Researcher: The target is cyanate hydratase from Actinomycetota, possibly a single domain of it: MPTRLDARRAVLAAKKRLGLRWATIADGLGRSVEWTVSALLGQQTLTEQQAVTAGELLELDTGTVEALLLPPVRGADAVDTTDPLVYRLAEVVQVYGTTISELVREEFGDGIVSAIDFELGLERVPDPKGDRAVITLNGKFLPYGPGDDRTA

The starting minibinder is: SKPKIYFPVMVQSLKRENPEGKKLVEEMKEIAKEMEEKGYSEELVKKFREKLEKLKKLWEKSDPPKHVKKRMEEFGVDDEKVYEVIKNIN

In silico complex, binder last:
Amino acid sequence: MPTRLDARRAVLAAKKRLGLRWATIADGLGRSVEWTVSALLGQQTLTEQQAVTAGELLELDTGTVEALLLPPVRGADAVDTTDPLVYRLAEVVQVYGTTISELVREEFGDGIVSAIDFELGLERVPDPKGDRAVITLNGKFLPYGPGDDRTA
Amino acid sequence: SKPKIYFPVMVQSLKRENPEGKKLVEEMKEIAKEMEEKGYSEELVKKFREKLEKLKKLWEKSDPPKHVKKRMEEFGVDDEKVYEVIKNIN
Repeated sequence: MPTRLDARRAVLAAKKRLGLRWATIADGLGRSVEWTVSALLGQQTLTEQQAVTAGELLELDTGTVEALLLPPVRGADAVDTTDPLVYRLAEVVQVYGTTISELVREEFGDGIVSAIDFELGLERVPDPKGDRAVITLNGKFLPYGPGDDRTA
Repeated sequence: SKPKIYFPVMVQSLKRENPEGKKLVEEMKEIAKEMEEKGYSEELVKKFREKLEKLKKLWEKSDPPKHVKKRMEEFGVDDEKVYEVIKNIN
């Protein structure tokens, strides 16, 4: 039976072969484009109906559809710093991570921003000097109670 | 079933990519909301179907990926299933 990684590879190959846009696939799944991509790349749990729908839209074989139902291992894929776009995101964390932490702590108090109750957004903003990519990290703030474990 | 997955693709892609499509979908959603609140109306059903025919014509003029277009042609457009898509779309 194919692995979740095998399914991710099959999805990417099928999408390219069929000329499908991520938005078209997301339309079928009833979720955002950002969530749909994350799920099909192995980082979210698909419902059975969502896996079947992806299989129909991408013309995936049964084994691949079954593999899409396997539990995701969130973050198991290493951060691919050989991808320049991914590398730049890692730099943002290095430069601004403690800034974000200080500002969140000041505004919300002691706690963490959820990576589960969370929405990723991507927007293209036109600009005559070159269009901008606006990336939104929208997560629920989870306050710590007295004595809570602060580690991830 | 297979027809259910292609109707959201038609509706959402036209809403996203075609200004007339967006307007039609929004109007159809308002009609569906009104029927849900006030109950069945032959007048509202007729208005919904008129707008759906316009939406179908926009789809025929669009250039979707070939396999999506082929499957929509094989299944046809089911008015009741499109109504359910419109009612539940956000």

Modeller: All the structures and binding effects we discuss are computed, not measured.

Researcher: The first candidate carries Y6W and E17V. How does it do?

Modeller: It ranks worse than the start. In the binder's first helix, Tyr6 rests against the target's Leu57, while Glu17 only grazes the target's Arg21. The mutant has no reliable predicted placement on the target. Tryptophan may be too bulky beside Leu57, though the two mutations cannot be judged separately.

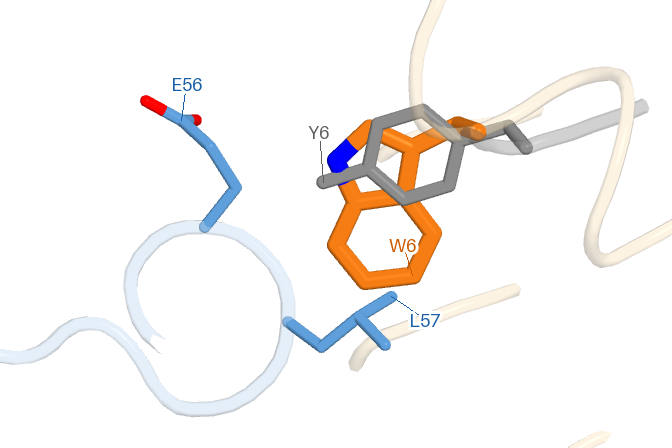
Y6W beside the target's Glu56 and Leu57, with the old side chain gray, the new one orange and target residues blue. Each close-up shows one of several predicted models, with close polar atoms joined by dashes; the discussion ignores those that don't recur across predictions.

Researcher: What about K2G with Y6N?

Modeller: Predicted affinity falls, and no trustworthy complex emerges. The binder's Lys2, at the start of the first helix, forms a salt bridge with the target's Glu56, which glycine cannot do. Asparagine at position 6 also lacks the ring that covers the target's Leu57. Either loss could matter.

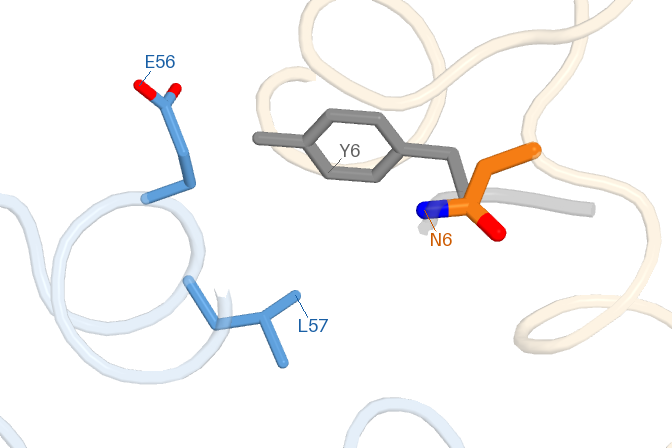
Y6N overlaid on the earlier pose, near the target's Glu56 and Leu57.

Researcher: And P65V with H67I?

Modeller: That pair is expected to hurt, and the binder's position becomes uncertain. Its loop residue Pro65 sits against the target's Leu20. His67, in its fourth helix, touches the target's Leu18 and Leu20 and hydrogen-bonds to the backbone of Leu57. An isoleucine side chain cannot make that bond, and removing proline may loosen the loop. The starting design stays.

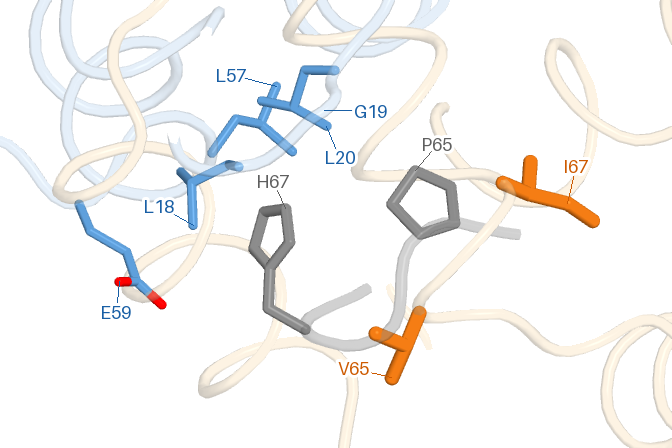
H67I and P65V overlaid on the earlier pose, near the target's Leu18, Leu20 and Leu57.

Researcher: What happens with I5T and Q12R?

Modeller: Predicted binding is much stronger, making this the best design so far. Both sites are in the binder's first helix. Ile5 lies against the target's Thr53 and Glu56; threonine keeps those contacts, reaches Leu57 and hydrogen-bonds to Glu56. Gln12 simply touches the target's Asp27, whereas arginine hydrogen-bonds to its backbone and extends to Gly30. A long, positive side chain plausibly suits this acidic spot, but the gain belongs to the pair.

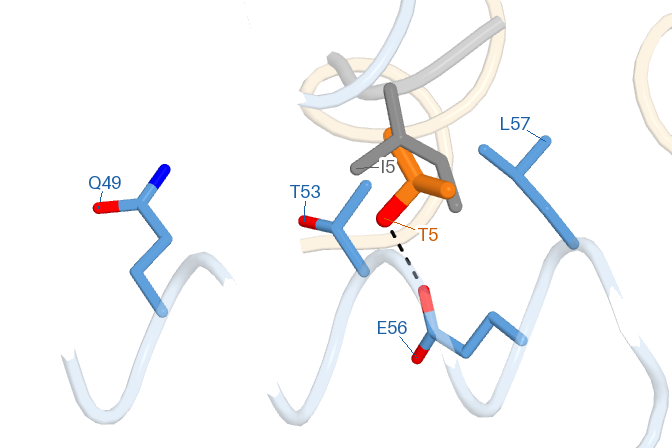
I5T among the target's Thr53, Glu56 and Leu57.

Researcher: Building on that, what do T5D and R16Q do?

Modeller: The candidate ranks far worse, with no dependable docking. Aspartate would replace the binder's Thr5 with a negative charge next to the target's Glu56. Further along the helix, glutamine gives up the salt bridge from the binder's Arg16 to the target's Asp27. Both make the binder more negative opposite acidic residues, which probably explains the drop.

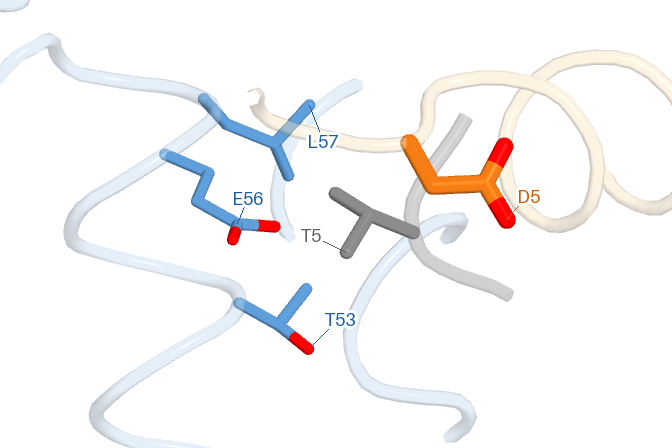
T5D overlaid on the earlier pose, near the target's Thr53, Glu56 and Leu57.

Researcher: How about V9I and V68A?

Modeller: Predicted affinity falls sharply, and the complex cannot be modelled with confidence. The binder's Val9, in the first helix, fits against the target's Asp27 and Leu57, where isoleucine's extra carbon may crowd it. Val68, in the binder's fourth helix, has no consistent contact with the target, so any effect there could come through the binder's own fold.

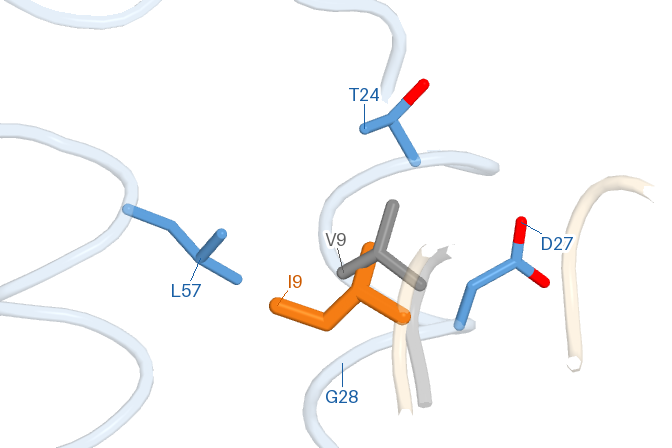
V9I overlaid on the earlier pose, near the target's Asp27, Gly28 and Leu57.

Researcher: And the smaller side chains of V9A with S13A?

Modeller: These also underperform badly in silico, leaving the pose unresolved. Alanine may be too short to fill the space that the binder's Val9 occupies. Its Ser13, one helical turn away, only brushes the target's Asp27. Together with the isoleucine result, this suggests a snug fit at position 9, although neither substitution appears alone.

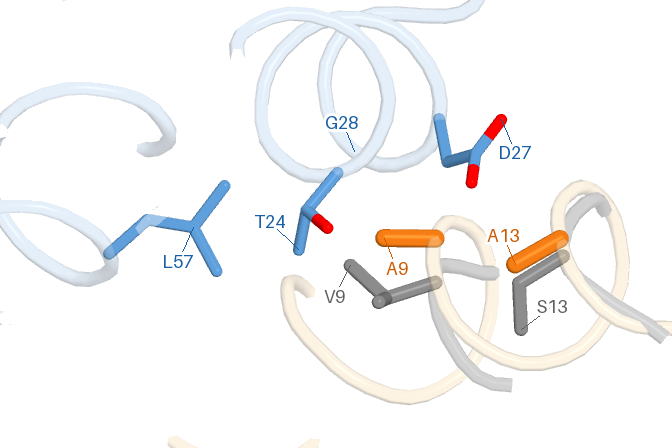
V9A and S13A overlaid on the earlier pose, near the target's Thr24, Asp27 and Leu57.

Researcher: What comes of K2I with E17D?

Modeller: It ranks better and becomes the best design so far. Ile2 gives up the lysine's salt bridge to the target's Glu56 and makes no lasting contact, while the backbone of the binder's Ser1 gains a hydrogen bond to Glu56. Neither glutamate nor aspartate at binder position 17 engages the target steadily. The contacts do not clearly explain the gain, but the Lys2 salt bridge appears dispensable.

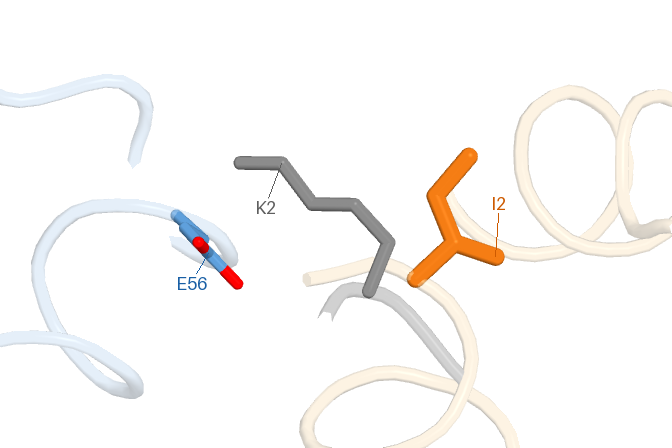
K2I beside the target's Glu56.

Researcher: With those carried forward, what about Y6N and R12N?

Modeller: Predicted binding is far weaker, with no credible pose. The binder's Tyr6 now hydrogen-bonds to the backbone of the target's Glu56 as well as covering Leu57, and its Arg12 spans the target's Asp27 and Gly30. Asparagine is probably too short for either role, and it removes the charge at position 12.

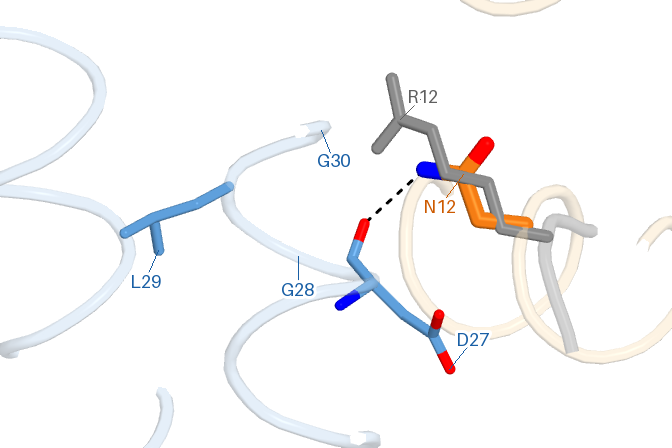
R12N near the target's Asp27 to Gly30.

Researcher: How do V9P and H67Q fare?

Modeller: They are expected to hurt greatly, and the binder finds no convincing placement. Proline lacks the backbone hydrogen a helix needs, so it may distort the first helix where Val9 meets the target's Leu57. Glutamine could in principle replace the hydrogen bond from the binder's His67 to that leucine's backbone, but the proline makes it hard to judge.

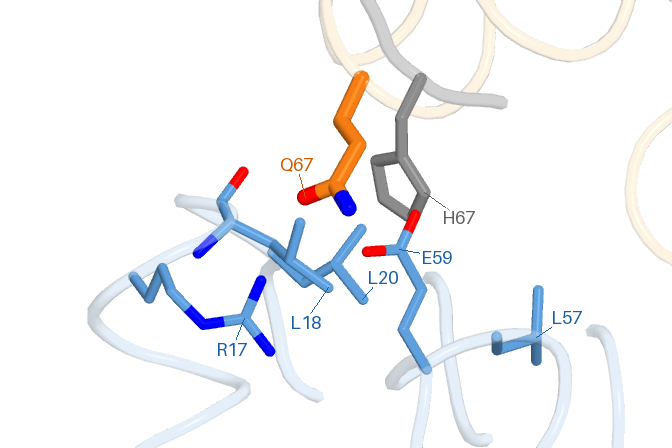
H67Q overlaid on the earlier pose, near the target's Leu18, Leu20 and Leu57.

Researcher: What about P8N with R12K?

Modeller: This candidate ranks much worse. At position 8 of the binder's first helix, asparagine only skims the target's Asp27, as proline does. Lys12 still touches Asp27 but loses arginine's backbone hydrogen bond and its reach to Gly30. The binder's Ser1 and Thr5 also lose their hydrogen bonds to the target's Glu56. Positive charge alone seems insufficient at position 12, though P8N may share the blame.

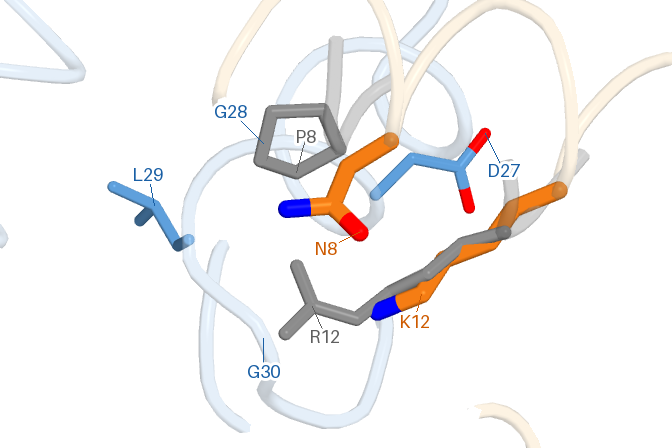
R12K and P8N near the target's Asp27 to Gly30.

Researcher: And R16I with R71N?

Modeller: Predicted affinity drops steeply, and the binding arrangement is unclear. Isoleucine cannot replace the salt bridge between the binder's Arg16 and the target's Asp27. Arg71, in the binder's fourth helix, only grazes the target's Glu59 at this stage. Position 16 is the likelier cause, but both mutations remove positive charge facing an acidic surface.

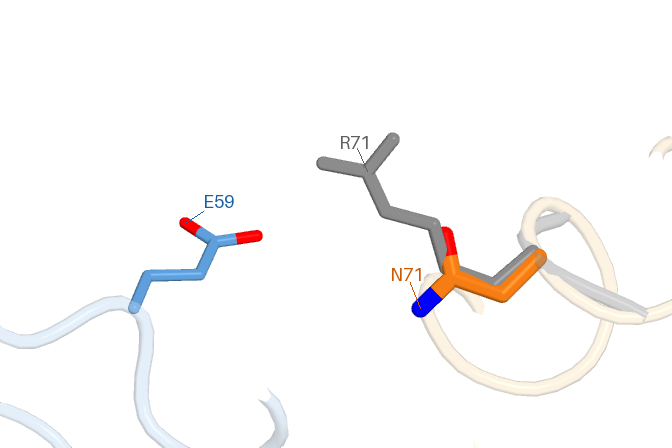
R71N overlaid on the earlier pose, near the target's Glu59.

Researcher: What do Y6H and R71T give?

Modeller: A candidate that falls far behind in silico. The binder's His6 touches the target's Glu56 and Leu57 but lacks tyrosine's hydrogen bond to the Glu56 backbone, and Thr71 makes no stable contact. Elsewhere, the binder's Thr5 leaves Leu57 and its Pro65 leaves the target's Leu20. Its Asn90 gains a hydrogen bond to the backbone of the target's Gly30, apparently too little to compensate.

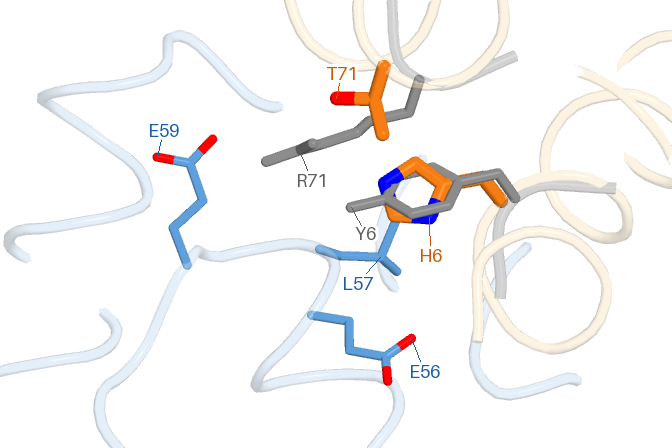
Y6H and R71T near the target's Glu56, Leu57 and Glu59.

Researcher: How does K4R with R12K compare?

Modeller: It ranks far worse and has no reliable pose. The binder's Lys4, early in the first helix, hardly reaches the target's Gln49. Suspicion therefore falls on R12K, which recurs here with a different partner. Arginine's broad guanidinium group may hydrogen-bond around the target's Asp27 in a way lysine's amine cannot.

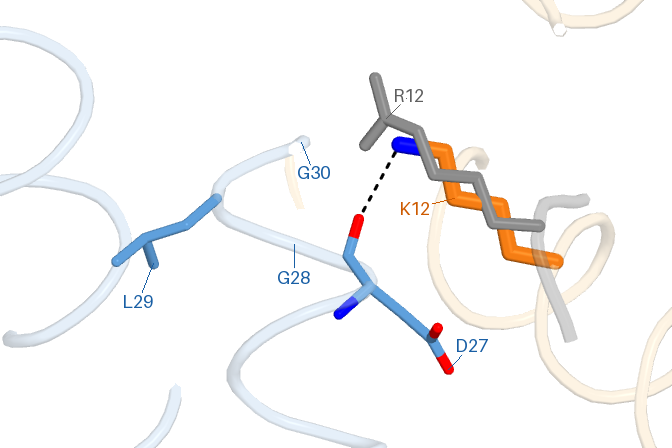
R12K near the target's Asp27 to Gly30.

Researcher: What about R12H with P65V?

Modeller: Modelled binding is much weaker, and the placement is again uncertain. Histidine is shorter than arginine and mostly uncharged, so it probably cannot reproduce the hold on the target's Asp27 and Gly30. Valine also replaces the loop proline that meets the target's Leu20, so there are two plausible causes.

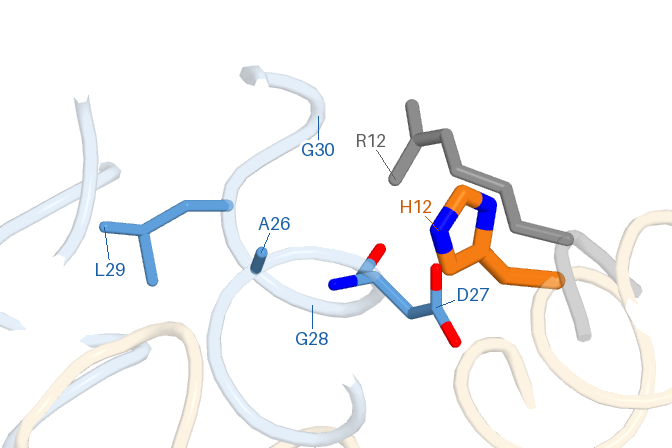
R12H overlaid on the earlier pose, near the target's Asp27 to Gly30.

Researcher: And S13R with R16K?

Modeller: The pair is expected to hurt substantially, with no well-defined complex. Lysine keeps the charge of the binder's Arg16 but may not match its salt-bridge geometry with the target's Asp27. Replacing the small Ser13 with arginine could also crowd that spot. Extra positive charge near Asp27 is not automatically favorable.

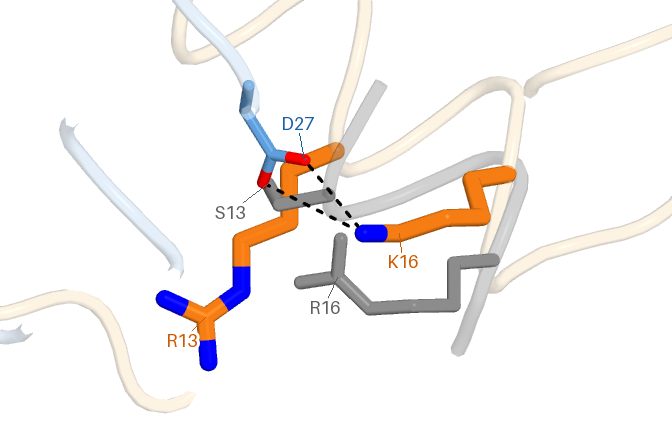
R16K and S13R beside the target's Asp27.

Researcher: What is the result of P8M with H67N?

Modeller: Predicted affinity rises, and this is now the best design so far. The binder's Met8 lightly brushes the target from Asp27 to Gly30, where proline only grazes Asp27. Asn67 lets go of the target's Leu20 but keeps the Leu18 contact and the hydrogen bond to the Leu57 backbone.

The first helix also changes its contacts. Ile2 now touches the target's Glu56 and Tyr6 hydrogen-bonds to it, while Ser1 and Thr5 lose their bonds to it and Thr5 meets the target's Gly28. Removing proline may let the helix settle better, though neither mutation can take sole credit.

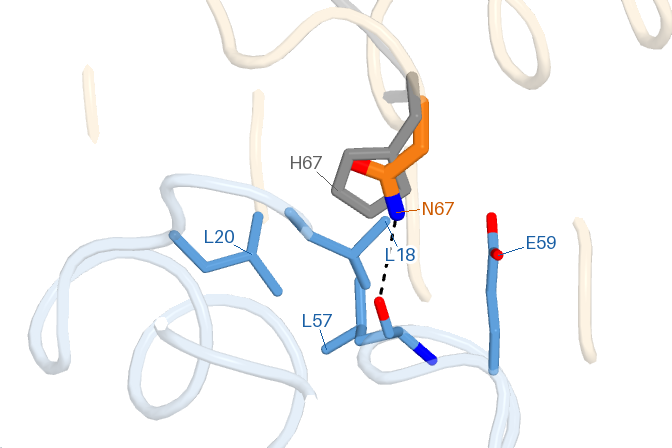
H67N among the target's Leu18, Leu20, Leu57 and Glu59.

Researcher: From there, what do T5I and M8K do?

Modeller: The candidate ranks about the same, so neither mutation is kept. The binder's Ile5 retains threonine's contacts with the target's Thr53 and Leu57 and trades Gly28 for Glu56. Lys8 rests on Gly28 in place of methionine's diffuse, light contacts. Both positions seem to have some latitude, unless the two effects cancel.

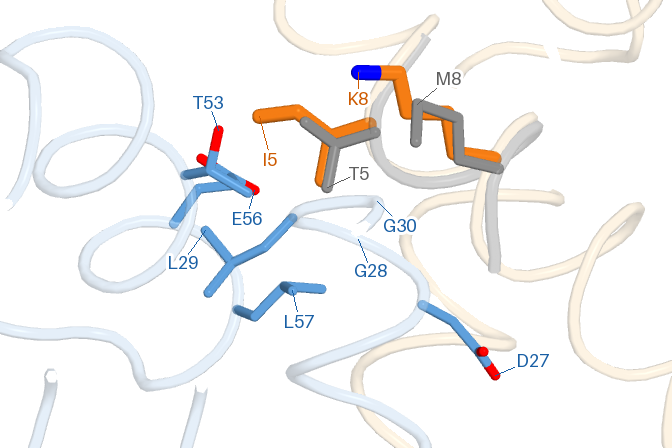
T5I and M8K near the target's Gly28, Thr53, Glu56 and Leu57.

Researcher: Which design is best overall?

Modeller: The one carrying K2I, I5T, P8M, Q12R, E17D and H67N. It ranks far better than the start and has a confidently predicted interface. Its sequence is: SIPKTYFMVMVRSLKRDNPEGKKLVEEMKEIAKEMEEKGYSEELVKKFREKLEKLKKLWEKSDPPKNVKKRMEEFGVDDEKVYEVIKNIN

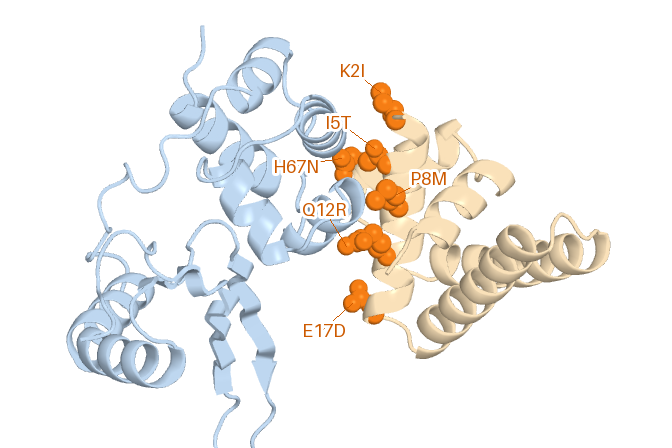
The final complex, with the target pale blue, the binder pale orange and side chains that differ from the start as orange spheres.

Researcher: So what does this target want from a binder?

Modeller: The predictions favor a helix that covers the target's Leu57 and offers polar partners to its Asp27 and Glu56. Arginine is preferred at binder positions 12 and 16, and both form salt bridges with Asp27 in the final model. Tyr6 combines a ring against Leu57 with a hydrogen bond to Glu56. Position 9 favors valine, and position 5 takes an uncharged, branched residue, threonine or isoleucine, against Thr53 and Leu57.

Beside that helix, the predictions favor the binder's Pro65 against the target's Leu20, and asparagine or histidine at position 67 to touch Leu18 and hydrogen-bond to the Leu57 backbone. The binder's Arg71 ends up in a salt bridge with Glu56.

They argue against negative charge at position 5, resizing Val9 or putting proline there, and replacing Tyr6 or the interface arginines, even with lysine at 12 or 16. Because every candidate carries two mutations, each single-position preference remains an inference.